Scientist: The target is a Roadblock/LAMTOR2 domain-containing protein from Nitrososphaerota.

Target sequence: MNNTLEFDELCDNILDINNNIQSVSIINKHGRPVERKTSDECSSQVTEQKIEMFFMQCVLTISMGRDFDTEFGEIGYVHVDRRNLSMFSFPVFDHIVLVTSKAAMSPITLAKKISTTIKKYKNSQHVGIHSLGEDTLSESPRQEMIQITST

Starting minibinder: MSVEELVKEVGKELLKTLSPEDKEYFKENYKKVLEVVEGFVEEFKKGGTILSRAEIKELLKIIVKRMQ

Folding the sequences together gives this model.
């Protein structure tokens, strides 16, 4: 039912921000990838088991962090600075946008650009949600809360 | 304490606080849920990450939902 979320385009737009971005993954709140794209130059060969562990670690960090939303506000993003790459996790609706990039630039500058791209995506989804919900049956948006739940 | 014993102990504590729907699922699938979580905890440990009791509790909650 939840066909209004256009993760394919979001991933492409994020990849296009900077040549140093190696991968963009969209992970649902249970740690399963729903979309993943990699740079044409990327040849990282991480096992699927390792990738699953990494996704779960990201979900766990975000989920536990939400316990403090009332006190500290919602998480903007999480950045992990590794010797060989930067890793960014952005909560978007009930999903996580996970971006990896070479450690080449200021991570704050890159995170701001990714955040801007995500903001544009959210705004386009608000319009879609308000005007229509849509699925295999019929396209129609739904409104109220930006609640990323499947139906 | 073994990973198996720790996950079981945390799982018993979690059952007291789950929503009725999640509690019912966890009770019906108790062994399978524990085994999946034990697998994650062991793999984190092999990678050098020791999960706290709070992290294991959150992982159990996630897995209960994921398996439904």
């Amino acid at each position: 039912m939840n066909n209004t979320l256009e993760f394919d385009e979001l991933c492409d737009n994020i990849l296009d921000i900077n040549n140093n971005i190696q991968s963009v993954s969209i992970i649902n709140k249970h740690g399963r990838p729903v979309e993943r794209k990699t740079s044409d130059e990327c040849s990282s060969q991480v096992t699927e088991q390792k990738i699953e562990m990494f996704f779960m670690q990201c979900v766990l960090t975000i989920s536990m962090g939400r316990d403090f939303d009332t006190e500290f506000g919602e998480i903007g993003y999480v950045h992990v600075d590794r010797r060989n790459l930067s890793m960014f996790s952005f909560p978007v609706f009930d999903h996580i946008v996970l971006v990896t990039s070479k450690a080449a630039m200021s991570p704050i500058t890159l995170a701001k650009k990714i955040s801007t791209t995500i903001k544009k995506y959210k705004n386009s989804q608000h319009v879609g949600i308000h005007s229509l919900g849509e699925d295999t049956l019929s396209e129609s948006p739904r409104q109220e809360m930006i609640q990323i739940t499947s139906t | 304490m073994s990973v198996e014993e720790l996950v079981k102990e945390v799982g018993k504590e979690l059952l007291k606080t789950l929503s009725p729907e999640d509690k019912e699922y966890f009770k019906e699938n108790y062994k399978k849920v524990l085994e999946v979580v034990e697998g994650f905890v062991e793999e984190f440990k092999k990678g050098g990450t020791i999960l706290s009791r709070a992290e294991i509790k959150e992982l159990l909650k996630i897995i209960v939902k994921r398996m439904q």

Colleague: All structures and effects here are computed, with each design judged at its predicted interface, and none is measured.

Scientist: What does the binder substitution F44L do in the first round?

Colleague: It is predicted to destabilize the complex. F44 rests against target M53 and Q57, and with leucine the binder cannot be placed reliably. The smaller side chain probably covers that surface less well than the ring. We keep the starting design.

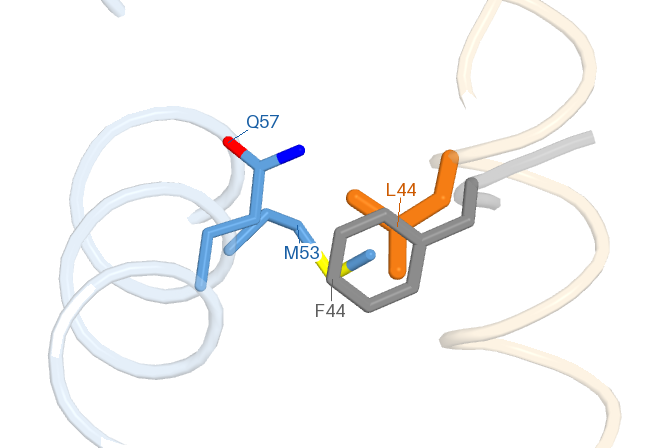
F44L beside target M53 and Q57, with the old side chain gray, the new one orange and target residues blue. In every panel, a dashed line is a polar contact in that particular model; the description keeps to bonds found in a majority of the models.

Scientist: What about L51E+R66F?

Colleague: A large destabilization is predicted, and the binder's placement becomes uncertain. Binder L51 only grazes target L60, but R66 hydrogen-bonds to the backbone of target H30 and forms a salt bridge with target E52. Phenylalanine can do neither, making it the likelier culprit, though the pair leaves that unproven.

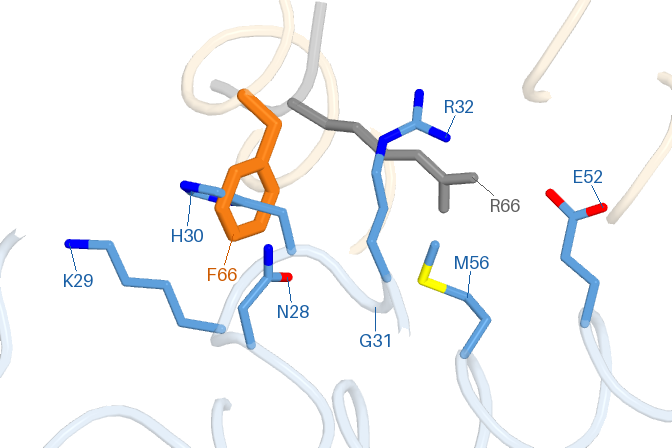
R66F near target H30, R32 and E52, with the variant laid onto the earlier pose.

Scientist: And F40W?

Colleague: That is predicted to stabilize the complex greatly, and it becomes the working design. Tryptophan meets the same target residues as phenylalanine: E52, M53 and M56. Its broader ring plausibly buries more of the two methionines. The gain comes even though binder R66 loses its salt bridge to target E52.

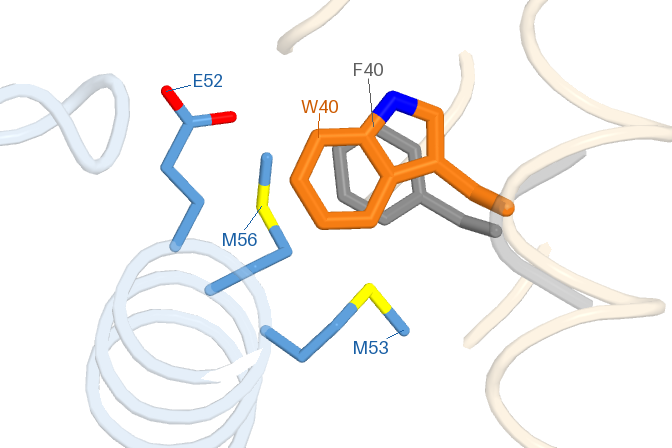
F40W with target E52, M53 and M56.

Scientist: How does G47N+K65E fare on top of that?

Colleague: The pair is predicted to stabilize the complex, so both join the working design. Binder N47 reaches target M53, where glycine had no steady contact. Binder E65 lies against target H30 as lysine did, but adds a hydrogen bond, which suits a carboxylate beside histidine. Meanwhile, binder F44 loses a contact with target M56. This round alone cannot divide the credit.

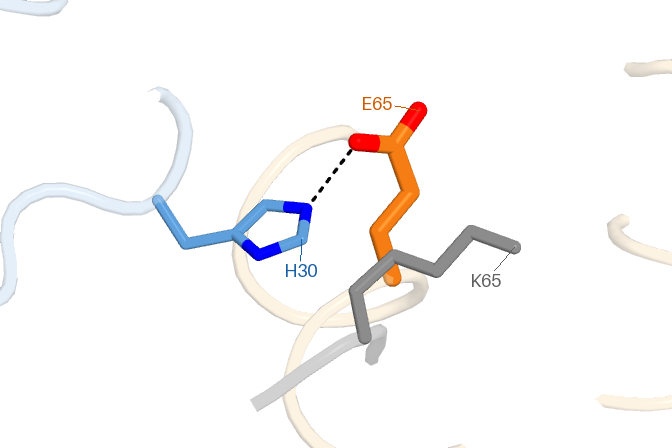
K65E next to target H30.

Scientist: What happens with L59M+R66A?

Colleague: Predictions show a less stable complex, so neither is kept. Binder M59 retains leucine's contact with target M56 and adds L60. However, alanine gives up arginine's bond to the target H30 backbone and its contact with R32. Binder E65 also leaves target H30, and binder I62 leaves target M56. I suspect R66 helps hold this end of the helix in place.

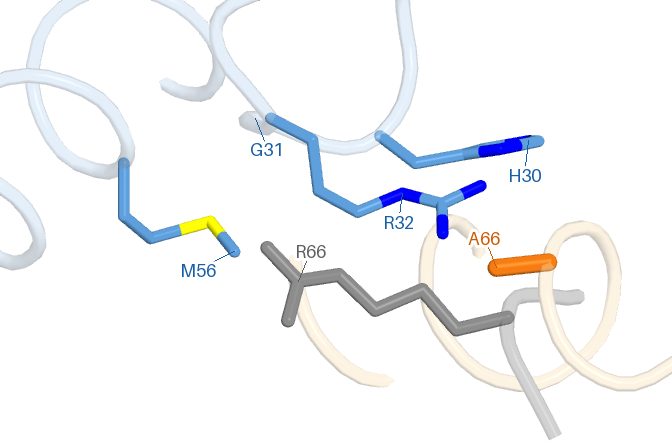
R66A with target H30, G31, R32 and M56.

Scientist: Suppose we combine F44L+L59E?

Colleague: The complex is predicted to be far less stable, with no dependable binding arrangement. F44L was already unfavorable alone. L59E additionally puts a charge where leucine touched target M56, and burying a carboxylate against methionine is likely to be costly.

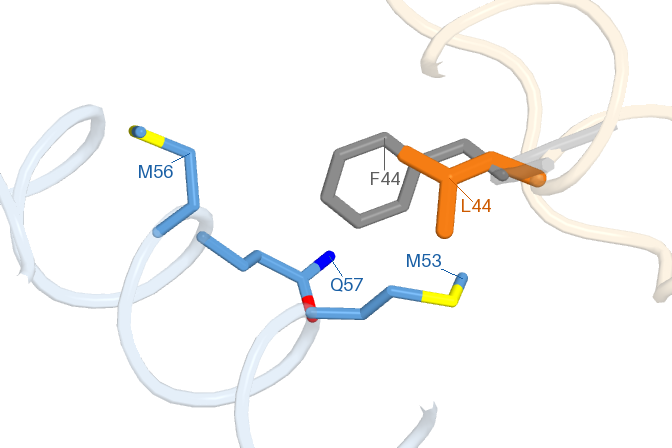
F44L near target M53, M56 and Q57, with the variant laid onto the earlier pose.

Scientist: Where does E55R+E65T leave us?

Colleague: With a predicted destabilization, so the working design stands. Binder R55 keeps the contact with target M64 and gains a hydrogen bond to T61, while binder E58 gains one to target S63. But the shorter T65 hardly reaches target H30 and loses glutamate's bond to it. That loss may outweigh the additions.

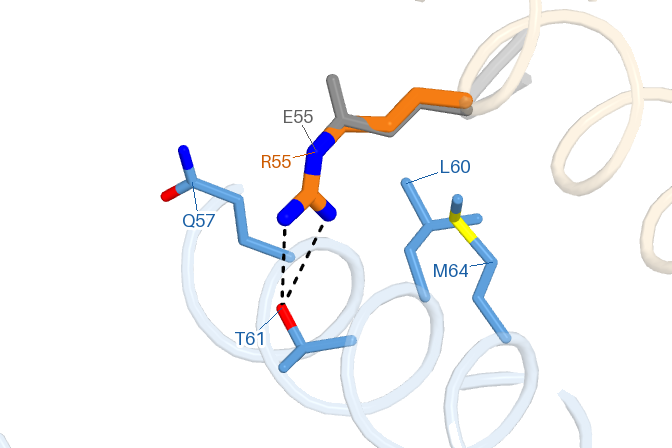
E55R among target Q57, L60, T61 and M64.

Scientist: And E55K+E65N at the same positions?

Colleague: Those are predicted to destabilize the complex sharply. Binder K55 still touches target M64 and binder N65 still touches target H30, but the hydrogen bond to H30 disappears and the binder shifts. Both this round and the previous one shorten position 65 and make position 55 positive, so either could be responsible.

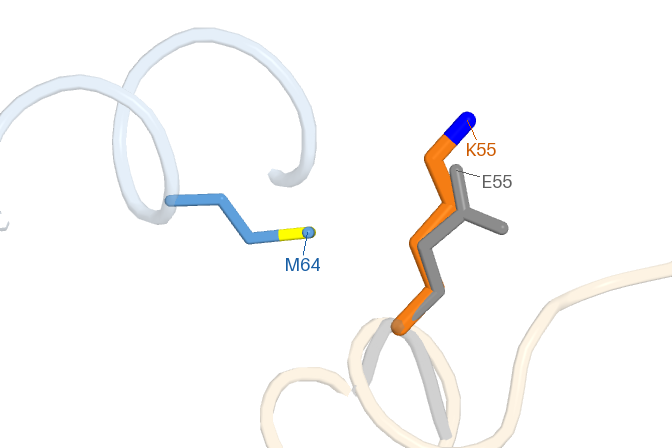
E55K beside target M64, with the old binder laid onto the new pose.

Scientist: What does E13D do?

Colleague: Predicted stability is essentially unchanged. Neither residue has a steady target contact from this spot on the binder's first helix. Binder F44 regains target M56, without evident benefit. We keep E13.

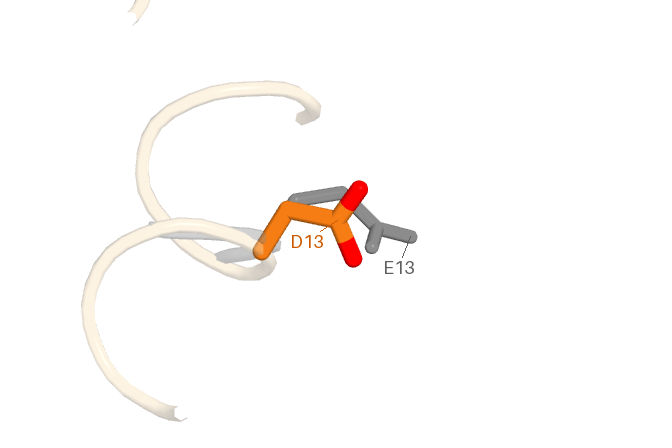
E13D, with no target residue close enough to be drawn.

Scientist: How about I62F+R66D?

Colleague: A much less stable complex is predicted. Binder I62 sits against target H30 and M56, whereas phenylalanine meets V59 and L60 instead. Binder D66 forms a salt bridge with target R32, replacing a pairing of like charges, but both it and binder E65 lack the earlier hydrogen bonds at target H30. Charge matching apparently cannot make up for the disturbed fit there.

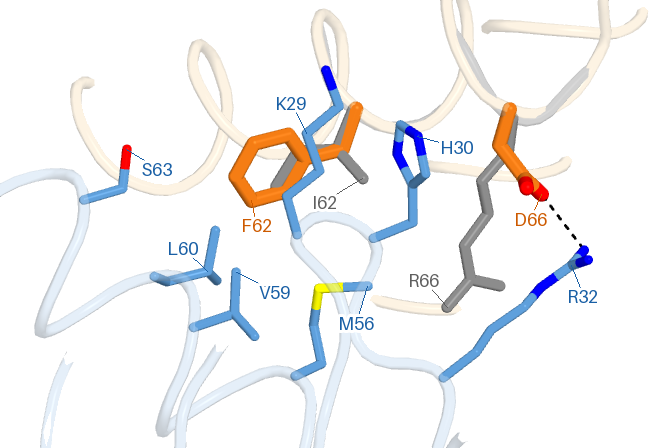
I62F+R66D near target H30, R32, M56, V59 and L60, with the old binder laid onto the new pose.

Scientist: What comes of E58K+I63M?

Colleague: Together they are predicted to stabilize the complex, and the working design takes both. Binder E58 lay against target L60, S63 and M64. Lysine gives up L60, but hydrogen-bonds to S63 and forms a salt bridge with target D67, an acid that would tend to repel glutamate. Binder M63 just brushes target M56, where isoleucine had no steady contact, and binder F44 regains M56 too. Lysine looks like the main contributor, though it is not tested alone.

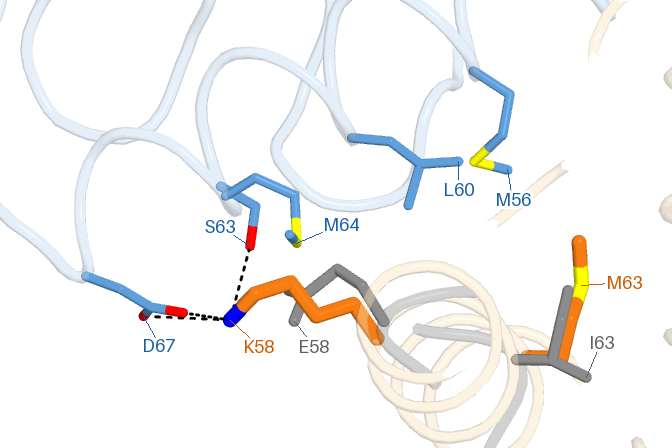
E58K+I63M with target M56, L60, S63, M64 and D67.

Scientist: Then what about K58L+E65Y?

Colleague: That is predicted to destabilize the complex severely, and we drop it. Binder L58 touches target L60 but loses lysine's contacts with S63, M64 and D67. Binder Y65 stays against target H30 without a hydrogen bond. Both sites seem to need polar partners that nonpolar contact cannot replace.

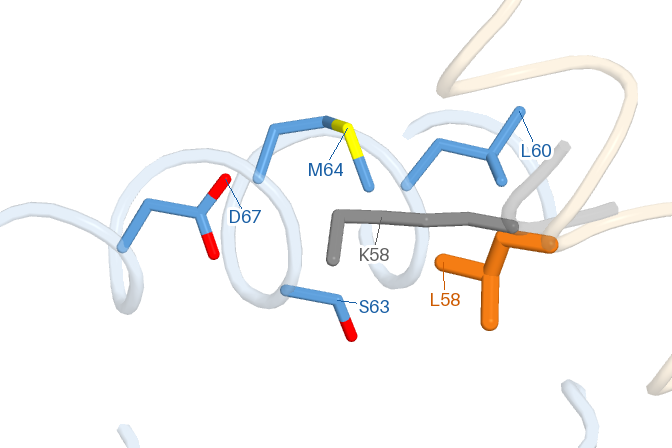
K58L near target L60, S63, M64 and D67.

Scientist: Does A54G matter?

Colleague: It is predicted to leave stability about the same. Binder A54 touches target M64, and glycine only skims it, so the methyl group seems to contribute little. Alanine stays.

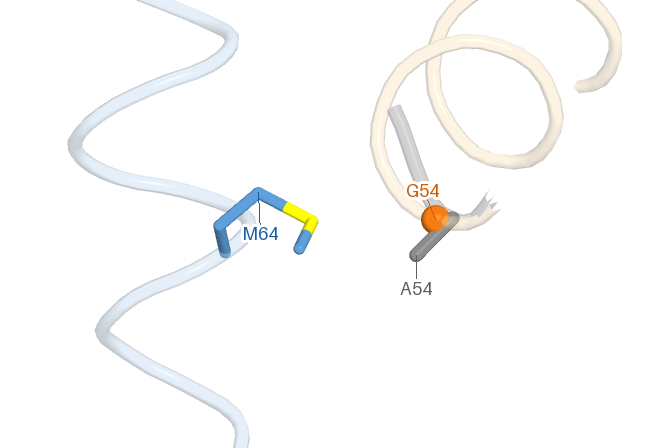
A54G beside target M64.

Scientist: What is the result of I62K+R66S?

Colleague: The prediction is a large destabilization, with no trustworthy placement of the binder. Lysine brings a charge to where isoleucine met target H30 and M56, and serine is probably too short to reproduce arginine's bond to the H30 backbone. Either could disrupt this region.

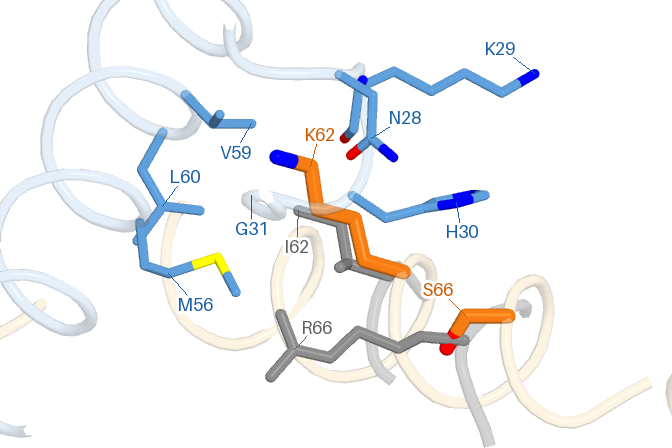
I62K+R66S near target H30, M56, V59 and L60, with the variant laid onto the earlier pose.

Scientist: And the reversion N47G?

Colleague: No appreciable change in stability is predicted. Binder position 47 loses target M53, while binder F44 picks up target L60. Asparagine stays but appears dispensable, which suggests that K65E supplied most of their joint gain.

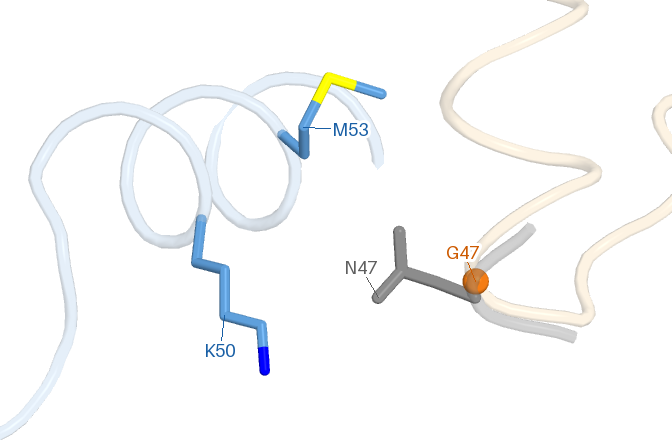
N47G near target K50 and M53.

Scientist: What does E43P do?

Colleague: It is predicted to destabilize the complex greatly. Proline touches target M53 as glutamate did, but binder F44 loses target M56 and binder N47 loses target M53. Proline cannot donate a backbone hydrogen bond, so it probably distorts the second helix, which also carries W40.

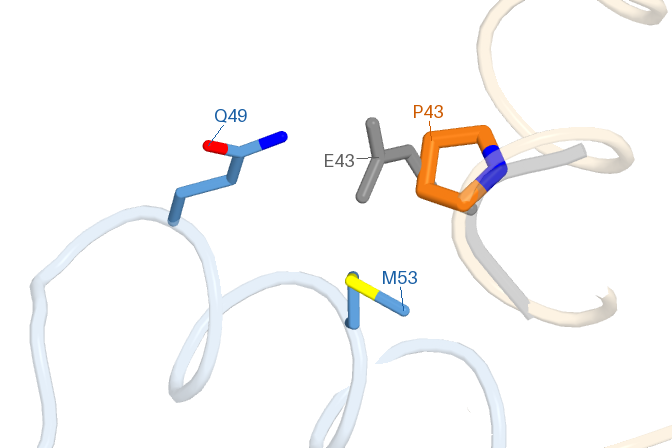
E43P beside target Q49 and M53.

Scientist: Which design comes out best overall?

Colleague: The one carrying F40W+G47N+E58K+I63M+K65E. It is predicted to form a far more stable complex than the start, with a confidently modelled interface.

Final sequence: MSVEELVKEVGKELLKTLSPEDKEYFKENYKKVLEVVEGWVEEFKKNGTILSRAEIKKLLKIMVERMQ

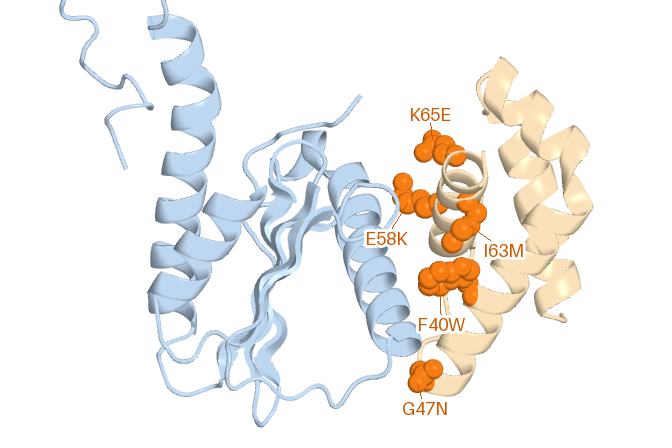
The final complex, with the target pale blue, the binder pale orange and side chains that differ from the start as orange spheres.

Scientist: So what does this target want from a binder?

Colleague: The predictions favor large aromatic side chains over target M53 and M56, supplied by binder W40 and F44, with nonpolar L59 and I62 alongside. Around that core they favor polar partners with enough reach: binder K58 for target S63 and D67, E65 for target H30, and R66 for the H30 backbone. Much of the evidence on the binder's third helix comes from paired substitutions, so those individual preferences are inferred.

Binder positions 13, 47 and 54 tolerate the changes tried. The predictions argue against leucine at 44, proline within the second helix, charges at 59 or 62, and trading away the hydrogen bonds around target H30, even for a new salt bridge.